Tuning a minibinder against a Gene product 88 domain-containing protein

The target is a Gene product 88 domain-containing protein, or possibly one domain of it.

Target sequence: MTATTILLSEMIADFVKDCDKRKAPKLFRIHWDGDFFSPTYVAAWARVIRDNPDVQFWAYTRVQTAAVYLHSQKLSNLALYFSADPDNVDVARFLEGKGIRIAYVDTTFAQGKALFPKAVRCPENNKAIDLISDKGSACARCGLCVNGRNNVLFSTTKK

Starting binder sequence: QRLTIEEAKERVRKVFKEYREAGSSNEEAKIAAYEVYSKLMDEYGEDDPEFDRELTEVMMEILSQ

This is the structural model for those sequences.
């Protein structure tokens, strides 16, 4: 077990302990504002996700090699998306062909739907649900990204 | 001297095979191959779509074993 794996395992154990104290759902987004930066780090996350089946993880990545590795690990508690836009859409289509979920962003939902016809518009981004409610944050209430069942569309103009 | 796609594929496959023959677990061998794959993609994949796709297919083949 690498030092990176140990540190991540300890972080998740603390998260679980806090969830238990608060009776909160064990939903963990990997990299709120970062990405997978090395193969050692990616492999460490795969181990930690596998070892914590009671936690549902979800992640977006622009790193193709990370998406390939994590997808291959068949982690039932990970909803993984390759982050795509018009600049990398050819890579995204290749990865989608291999079974990897895509989170696609364009200026409008229609442009994304044309490229990914079976994708579902993010309900928060599409203004279909409120950001704040007495049931928690929009992503936790929606479950779309957390469940990992569909490609997801985002729009920079929300139109 | 730039590495050819066939040389890159051989390196990734060879690392996996060598780890397995040395008695490493399947997962350890996959991680070793993945590290080589990731480095080669960083060095050569960005400017060469065919290299990118073909090396990724080899890596997926290994990861499926």

Every structure and outcome here reflects how a computer model sees the interface, and none comes from an experiment.

The first mutant carries p.Glu35Tyr, and its predicted affinity increases over the starting design. Glu35, in the binder's second helix, rests against target Pro39. Tyrosine keeps that contact and also reaches target Thr40. A broad aromatic ring probably covers this patch better than a charged carboxylate does. The mutant becomes the parent on which further mutations are made.

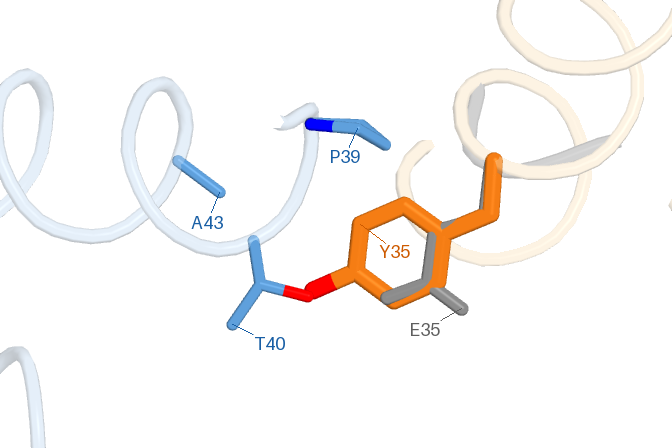
Close-up of p.Glu35Tyr with the old side chain in gray, the new one in orange, and target Pro39, Thr40 and Ala43 in blue. Here and below, any dashes link polar atoms that lie close in one sampled model; the description keeps to bonds found in a majority of the models.

With p.Glu27Arg/p.Tyr37Phe/p.Leu63Met, predicted binding is much weaker, and no reliable bound structure emerges. In the parent, Glu27 grazes target Arg50, Tyr37 lies against target Thr65, and Leu63, in the third helix, meets target Tyr69 and Ser72. The mutations put a positive charge near an arginine, remove a hydroxyl and make a branched side chain more flexible. Any of these could be responsible, and the parent is retained.

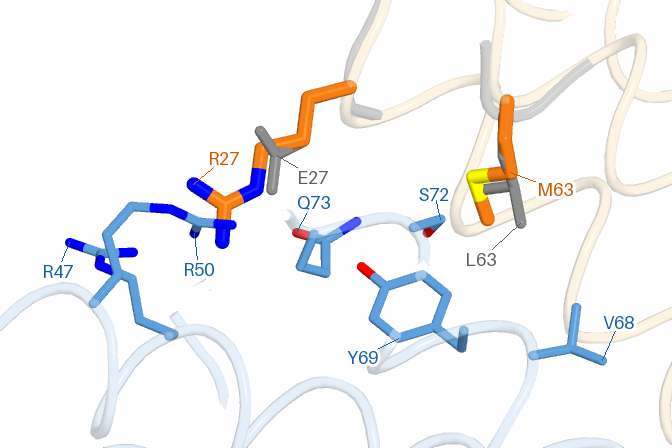
p.Leu63Met and p.Glu27Arg, overlaid on the parent's pose, with target residues including Arg50, Tyr69 and Ser72.

The mutation p.Thr56Ser is strongly disfavored by the calculation. Thr56, in the binder's third helix, hydrogen-bonds to target Gln64 and packs against target Phe94, whereas the mutant cannot be placed on the target with confidence. Serine keeps the hydroxyl and lacks only a methyl group, so that methyl probably supplies packing or holds the hydroxyl in position. Threonine stays.

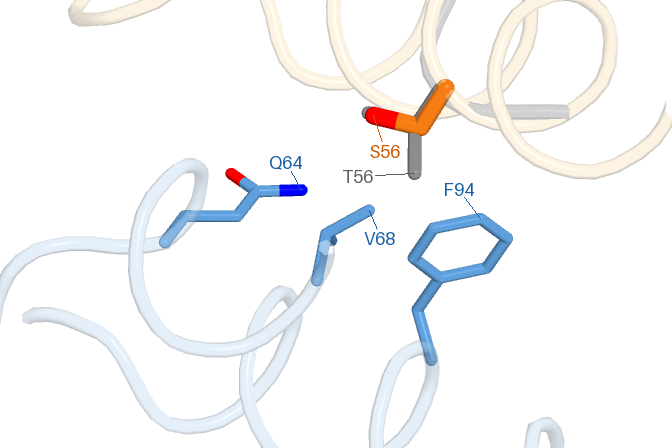
p.Thr56Ser, overlaid on the parent's pose, with target Gln64, Val68 and Phe94.

The combination p.Leu3Ile/p.Tyr34Phe/p.Pro49Arg is predicted to improve binding. Binder residue 3, in a loop, makes no lasting contact with the target in either form. In the second helix, Phe34 gives up the tyrosine's hydrogen bond to the backbone of target Thr65 but still packs against target Pro39, Val42, Thr65 and Tyr69.

In the third helix, where Pro49 had no stable contact, Arg49 forms a salt bridge with target Asp90, lies against Asp90 and Val91, and hydrogen-bonds to the backbone of target Asp87. Elsewhere, binder Asp52 loses its hydrogen bond to target Gln64. The arginine's new contacts are a plausible source of the gain, but this mutant cannot separate the contributions. All three mutations enter the new parent.

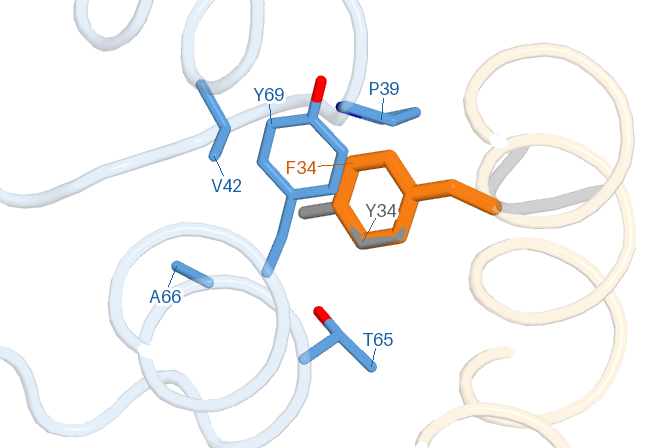
p.Tyr34Phe among target Pro39, Val42, Thr65, Ala66 and Tyr69.

Predicted affinity decreases sharply with p.Phe34Lys. The parent's ring sits among target Pro39, Val42, Thr65 and Tyr69, and the lysine mutant has no dependable binding pose. This largely nonpolar site probably needs a broad hydrophobic surface and offers little to compensate a charge. Phe34 is kept.

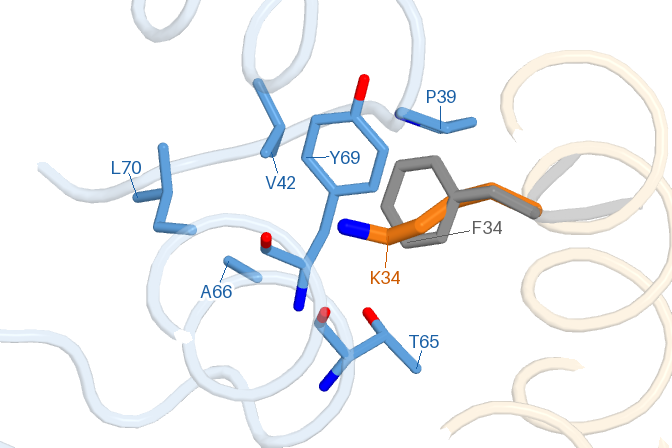
p.Phe34Lys, overlaid on the parent's pose, with target residues including Pro39, Val42, Thr65 and Tyr69.

The mutant p.Arg53Lys/p.Thr56Ser/p.Glu57Ile is predicted to bind far worse, and its position on the target is uncertain. In the parent, all three third-helix residues touch target Phe94. Thr56 also contacts target Gln64 and Val68, and Glu57 forms a salt bridge with target Lys98 that isoleucine cannot make. Because p.Thr56Ser alone was strongly disfavored in the earlier parent, this result says little about the other two mutations. None is adopted.

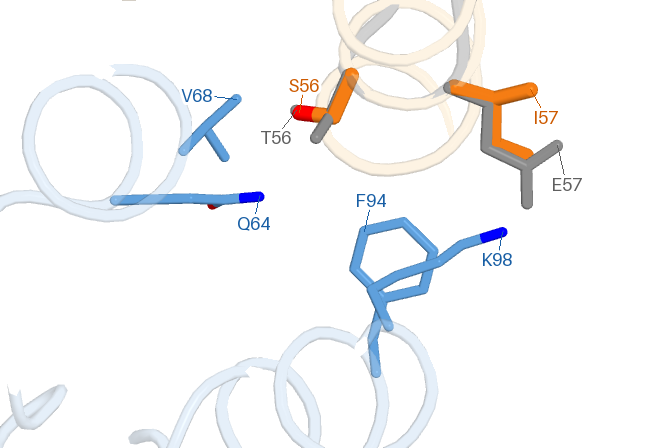
p.Thr56Ser and p.Glu57Ile, overlaid on the parent's pose, with target Gln64, Val68, Phe94 and Lys98.

For p.Phe34Asp/p.Tyr35Phe/p.Met59Ile, predicted binding is much weaker, with no trustworthy complex to inspect. Aspartate puts a short, charged side chain where the binder's ring fills the site between target Pro39 and Tyr69, making it the likeliest cause given the lysine result. However, the mutant also removes the hydroxyl of Tyr35, beside target Pro39 and Thr40, and alters Met59, which only brushes target Val68. The effects cannot be disentangled, and the parent stands.

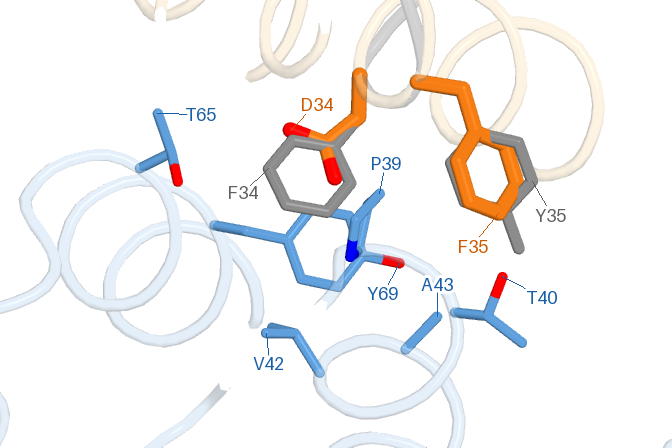
p.Phe34Asp and p.Tyr35Phe, overlaid on the parent's pose, with target residues including Pro39, Thr40, Val42 and Tyr69.

The mutation p.Met59Val leaves predicted affinity about the same. Like methionine, valine at this third-helix position makes only glancing contact with target Val68, which suggests that the position contributes little to the interface. Binder Arg49 loses its hydrogen bond to the backbone of target Asp87 at no evident cost. With nothing gained, the parent keeps Met59.

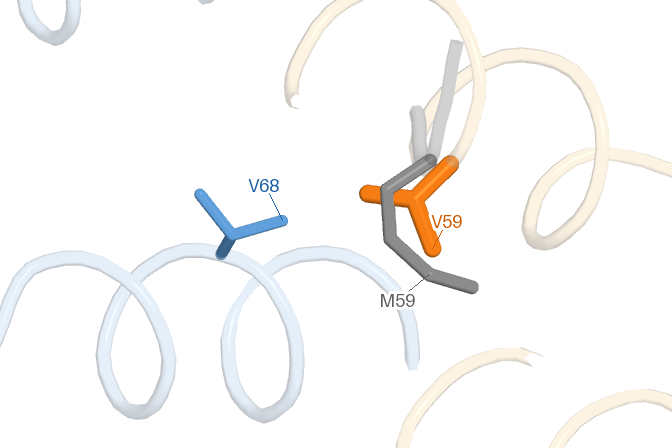
p.Met59Val beside target Val68.

The calculation strongly disfavors p.Phe34Ala and finds no convincing pose for it. Alanine is uncharged and suits a helix, but its methyl group cannot span target Pro39, Val42, Thr65 and Tyr69 as the ring does. Unwanted charge therefore cannot explain every loss at binder position 34, and the site appears to need filling. Phenylalanine remains.

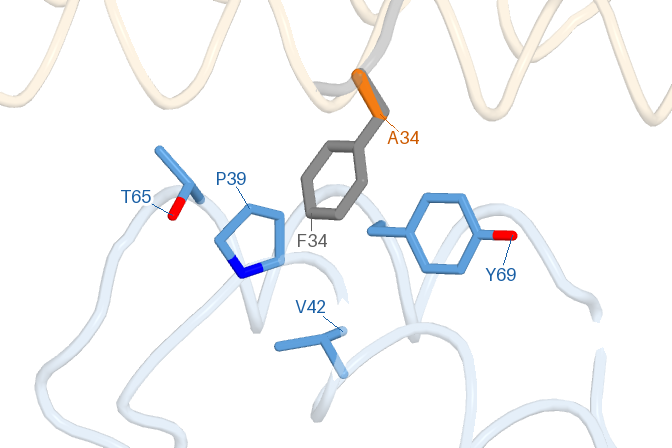
p.Phe34Ala, overlaid on the parent's pose, with target Pro39, Val42, Thr65 and Tyr69.

Introducing p.Thr56His is predicted to impair binding severely. Threonine hydrogen-bonds to target Gln64 while fitting against target Val68 and Phe94, and with histidine the binding arrangement becomes unreliable. Histidine can form hydrogen bonds too, but its ring may be too bulky here. Since the smaller serine also fares poorly, the site seems to need threonine's particular shape, and the parent is unchanged.

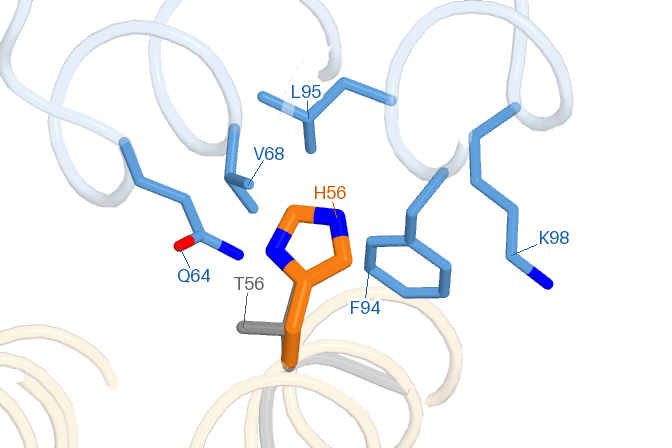
p.Thr56His, overlaid on the parent's pose, with target residues including Gln64, Val68 and Phe94.

With p.Glu57Lys, predicted affinity decreases steeply. Lysine still packs against target Phe94, as the glutamate does, but the salt bridge to target Lys98 is gone. Replacing an attractive pair with neighboring positive charges is the likely explanation, and it fits a role for Glu57 that goes beyond packing. The mutation is discarded.

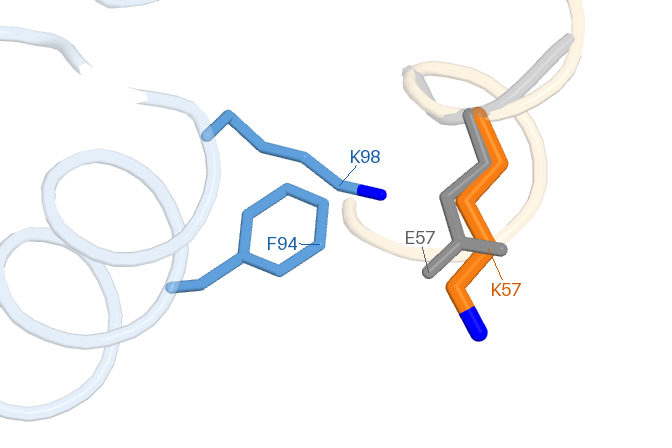
p.Glu57Lys with target Phe94 and Lys98.

The mutant p.Ile31Trp is predicted to bind worse. Ile31, in the binder's second helix, scarcely reaches target Tyr69, while tryptophan packs against both Tyr69 and target Thr40. At the same time, binder Tyr35 loses Thr40 and binder Leu63 loses Tyr69. The large ring seems to take over its neighbors' contacts, showing that a residue can touch more of the target without helping the whole interface. Ile31 is retained.

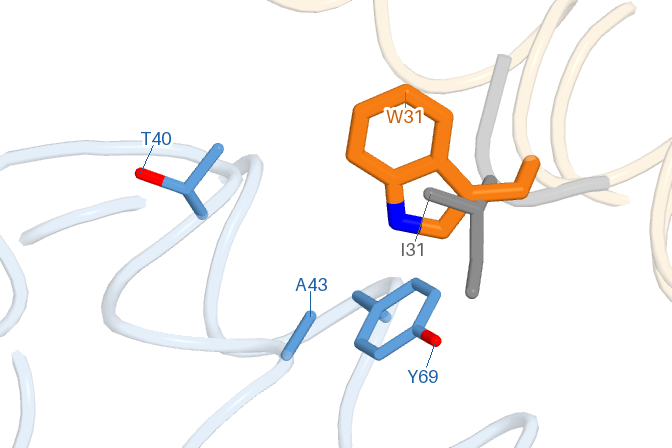
p.Ile31Trp with target Thr40, Ala43 and Tyr69.

Predicted binding is far weaker for p.Tyr37Met, which yields no well-defined complex. Tyr37, in the binder's second helix, packs against target Thr65, and that modest contact does not by itself explain so large a loss. The rigid ring may also brace the binder's own helices in a way that flexible methionine cannot. The parent keeps its tyrosine.

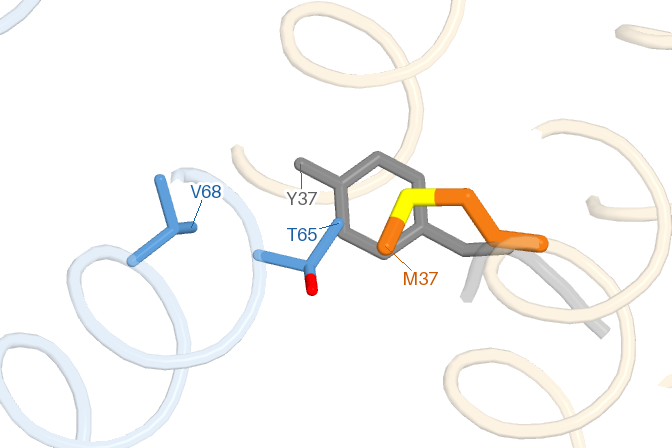
p.Tyr37Met, overlaid on the parent's pose, with target Thr65 and Val68.

The mutation p.Arg53Tyr is favored by the calculation. Arg53 packs against target Phe94, whereas tyrosine packs against both Phe94 and target Val91 and hydrogen-bonds to the backbone of target Asp90. An aromatic ring tipped with a hydroxyl appears well suited to a hydrophobic patch with a polar edge. Nearby, binder Asp52 regains its hydrogen bond to target Gln64, while binder Arg49 loses the one to the backbone of target Asp87. This mutant becomes the parent.

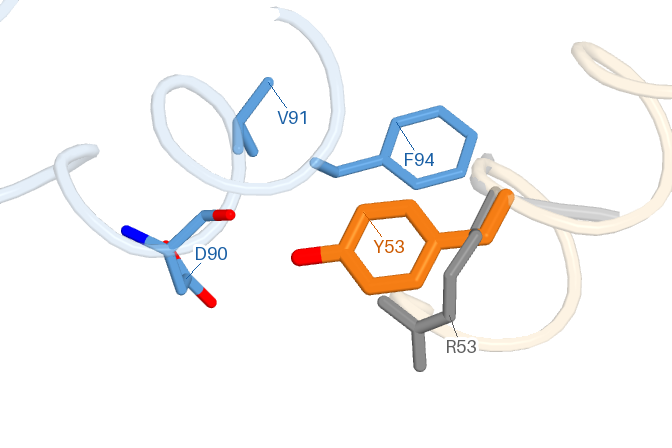
p.Arg53Tyr with target Asp90, Val91 and Phe94.

For p.Arg2Asn/p.Ser38Thr/p.Asp52Asn, predicted binding is essentially unchanged. Binder residue 2 lies in a loop and has no persistent target contact before or after. Thr38, in the second helix, rests on target Pro39 as serine does, and Asn52, in the third, preserves the hydrogen bond to target Gln64. Binder Tyr53 picks up a further hydrogen bond to target Asp90, with no apparent benefit overall. The mutations are not carried forward.

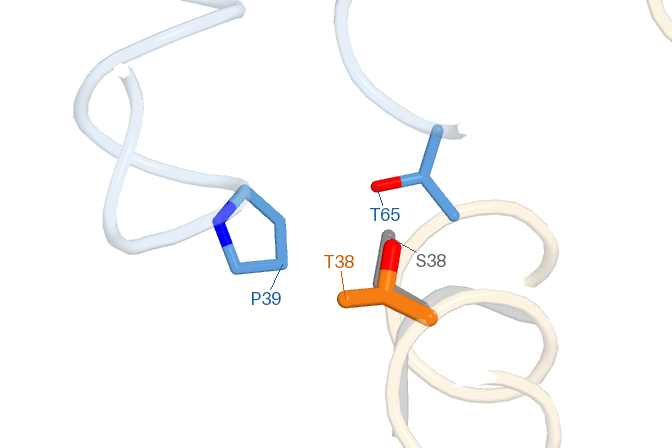
p.Ser38Thr with target Pro39 and Thr65.

The mutant p.Leu63Ile is predicted to bind much worse. Isoleucine touches target Tyr69 and Ser72 just as leucine does, so the local contacts do not explain the drop. Elsewhere, binder Ile31 gains contact with target Ala43, while binder Tyr35 loses target Thr40 and binder Glu57 no longer packs against target Phe94. Isoleucine branches closer to the backbone, which may shift how the binder's helices sit on the target. Leu63 stays.

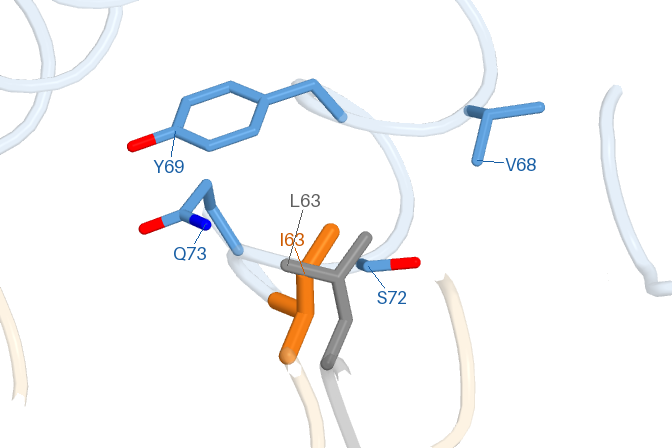
p.Leu63Ile with target Val68, Tyr69, Ser72 and Gln73.

On its own, p.Asp52Asn makes no appreciable difference to predicted affinity. Asparagine hydrogen-bonds to target Gln64 as aspartate does, and binder Tyr53 again adds a hydrogen bond to target Asp90. Glutamine is a neutral partner, so this contact probably has no need of a negative charge. The parent keeps Asp52.

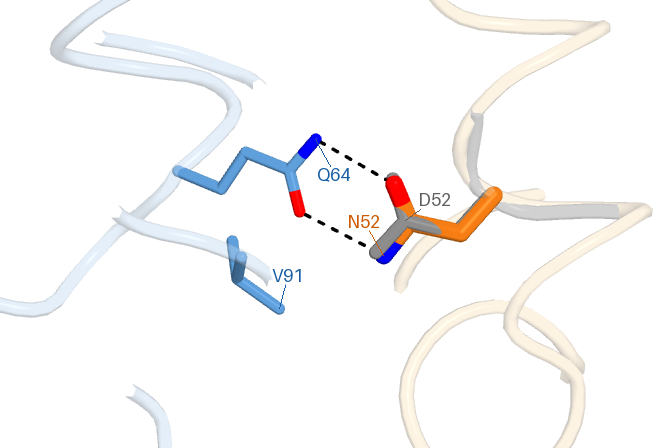
p.Asp52Asn with target Gln64 and Val91.

The best design overall carries p.Leu3Ile/p.Tyr34Phe/p.Glu35Tyr/p.Pro49Arg/p.Arg53Tyr. It is predicted to bind far better than the starting design, and its interface is modelled with confidence.

Final binder sequence: QRITIEEAKERVRKVFKEYREAGSSNEEAKIAAFYVYSKLMDEYGEDDREFDYELTEVMMEILSQ

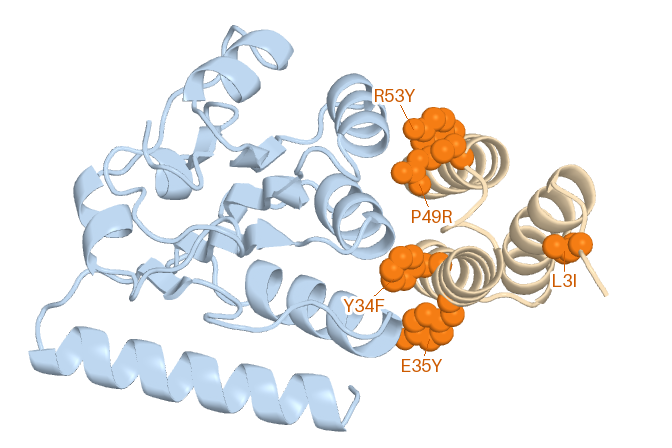
The whole final complex, with the target in pale blue, the binder in pale orange and the side chains that differ from the start as orange spheres.

Against this target, the predictions favor aromatic side chains along the binder's second helix. Position 34 needs a ring, phenylalanine or tyrosine, to fill the site formed by target Pro39, Val42, Thr65 and Tyr69. Tyrosine is preferred to glutamate at 35, over target Pro39 and Thr40, and to methionine at 37, against target Thr65. Binder Ser38 and Met41 add packing on target Pro39 and Thr65, respectively.

Along the third helix, the predictions favor close packing combined with matched polar groups. Tyr53 covers target Val91 and Phe94 and reaches the backbone of Asp90, Thr56 bridges target Gln64 and Phe94, and Glu57 pairs with target Lys98. Arg49 pairs with target Asp90, although its benefit is seen only alongside other mutations. Leu63 sits against target Tyr69 and Ser72, and Met60, never varied, against target Val68 and Lys98. There is some latitude at 52, which accepts aspartate or asparagine, and at 59, which accepts methionine or valine.

The predictions argue against a small or charged residue at binder position 34, a positive charge at 57 and the bulk of tryptophan at 31. Seemingly conservative changes also call for caution, since serine at 56 and isoleucine at 63 each bring a large loss in predicted binding.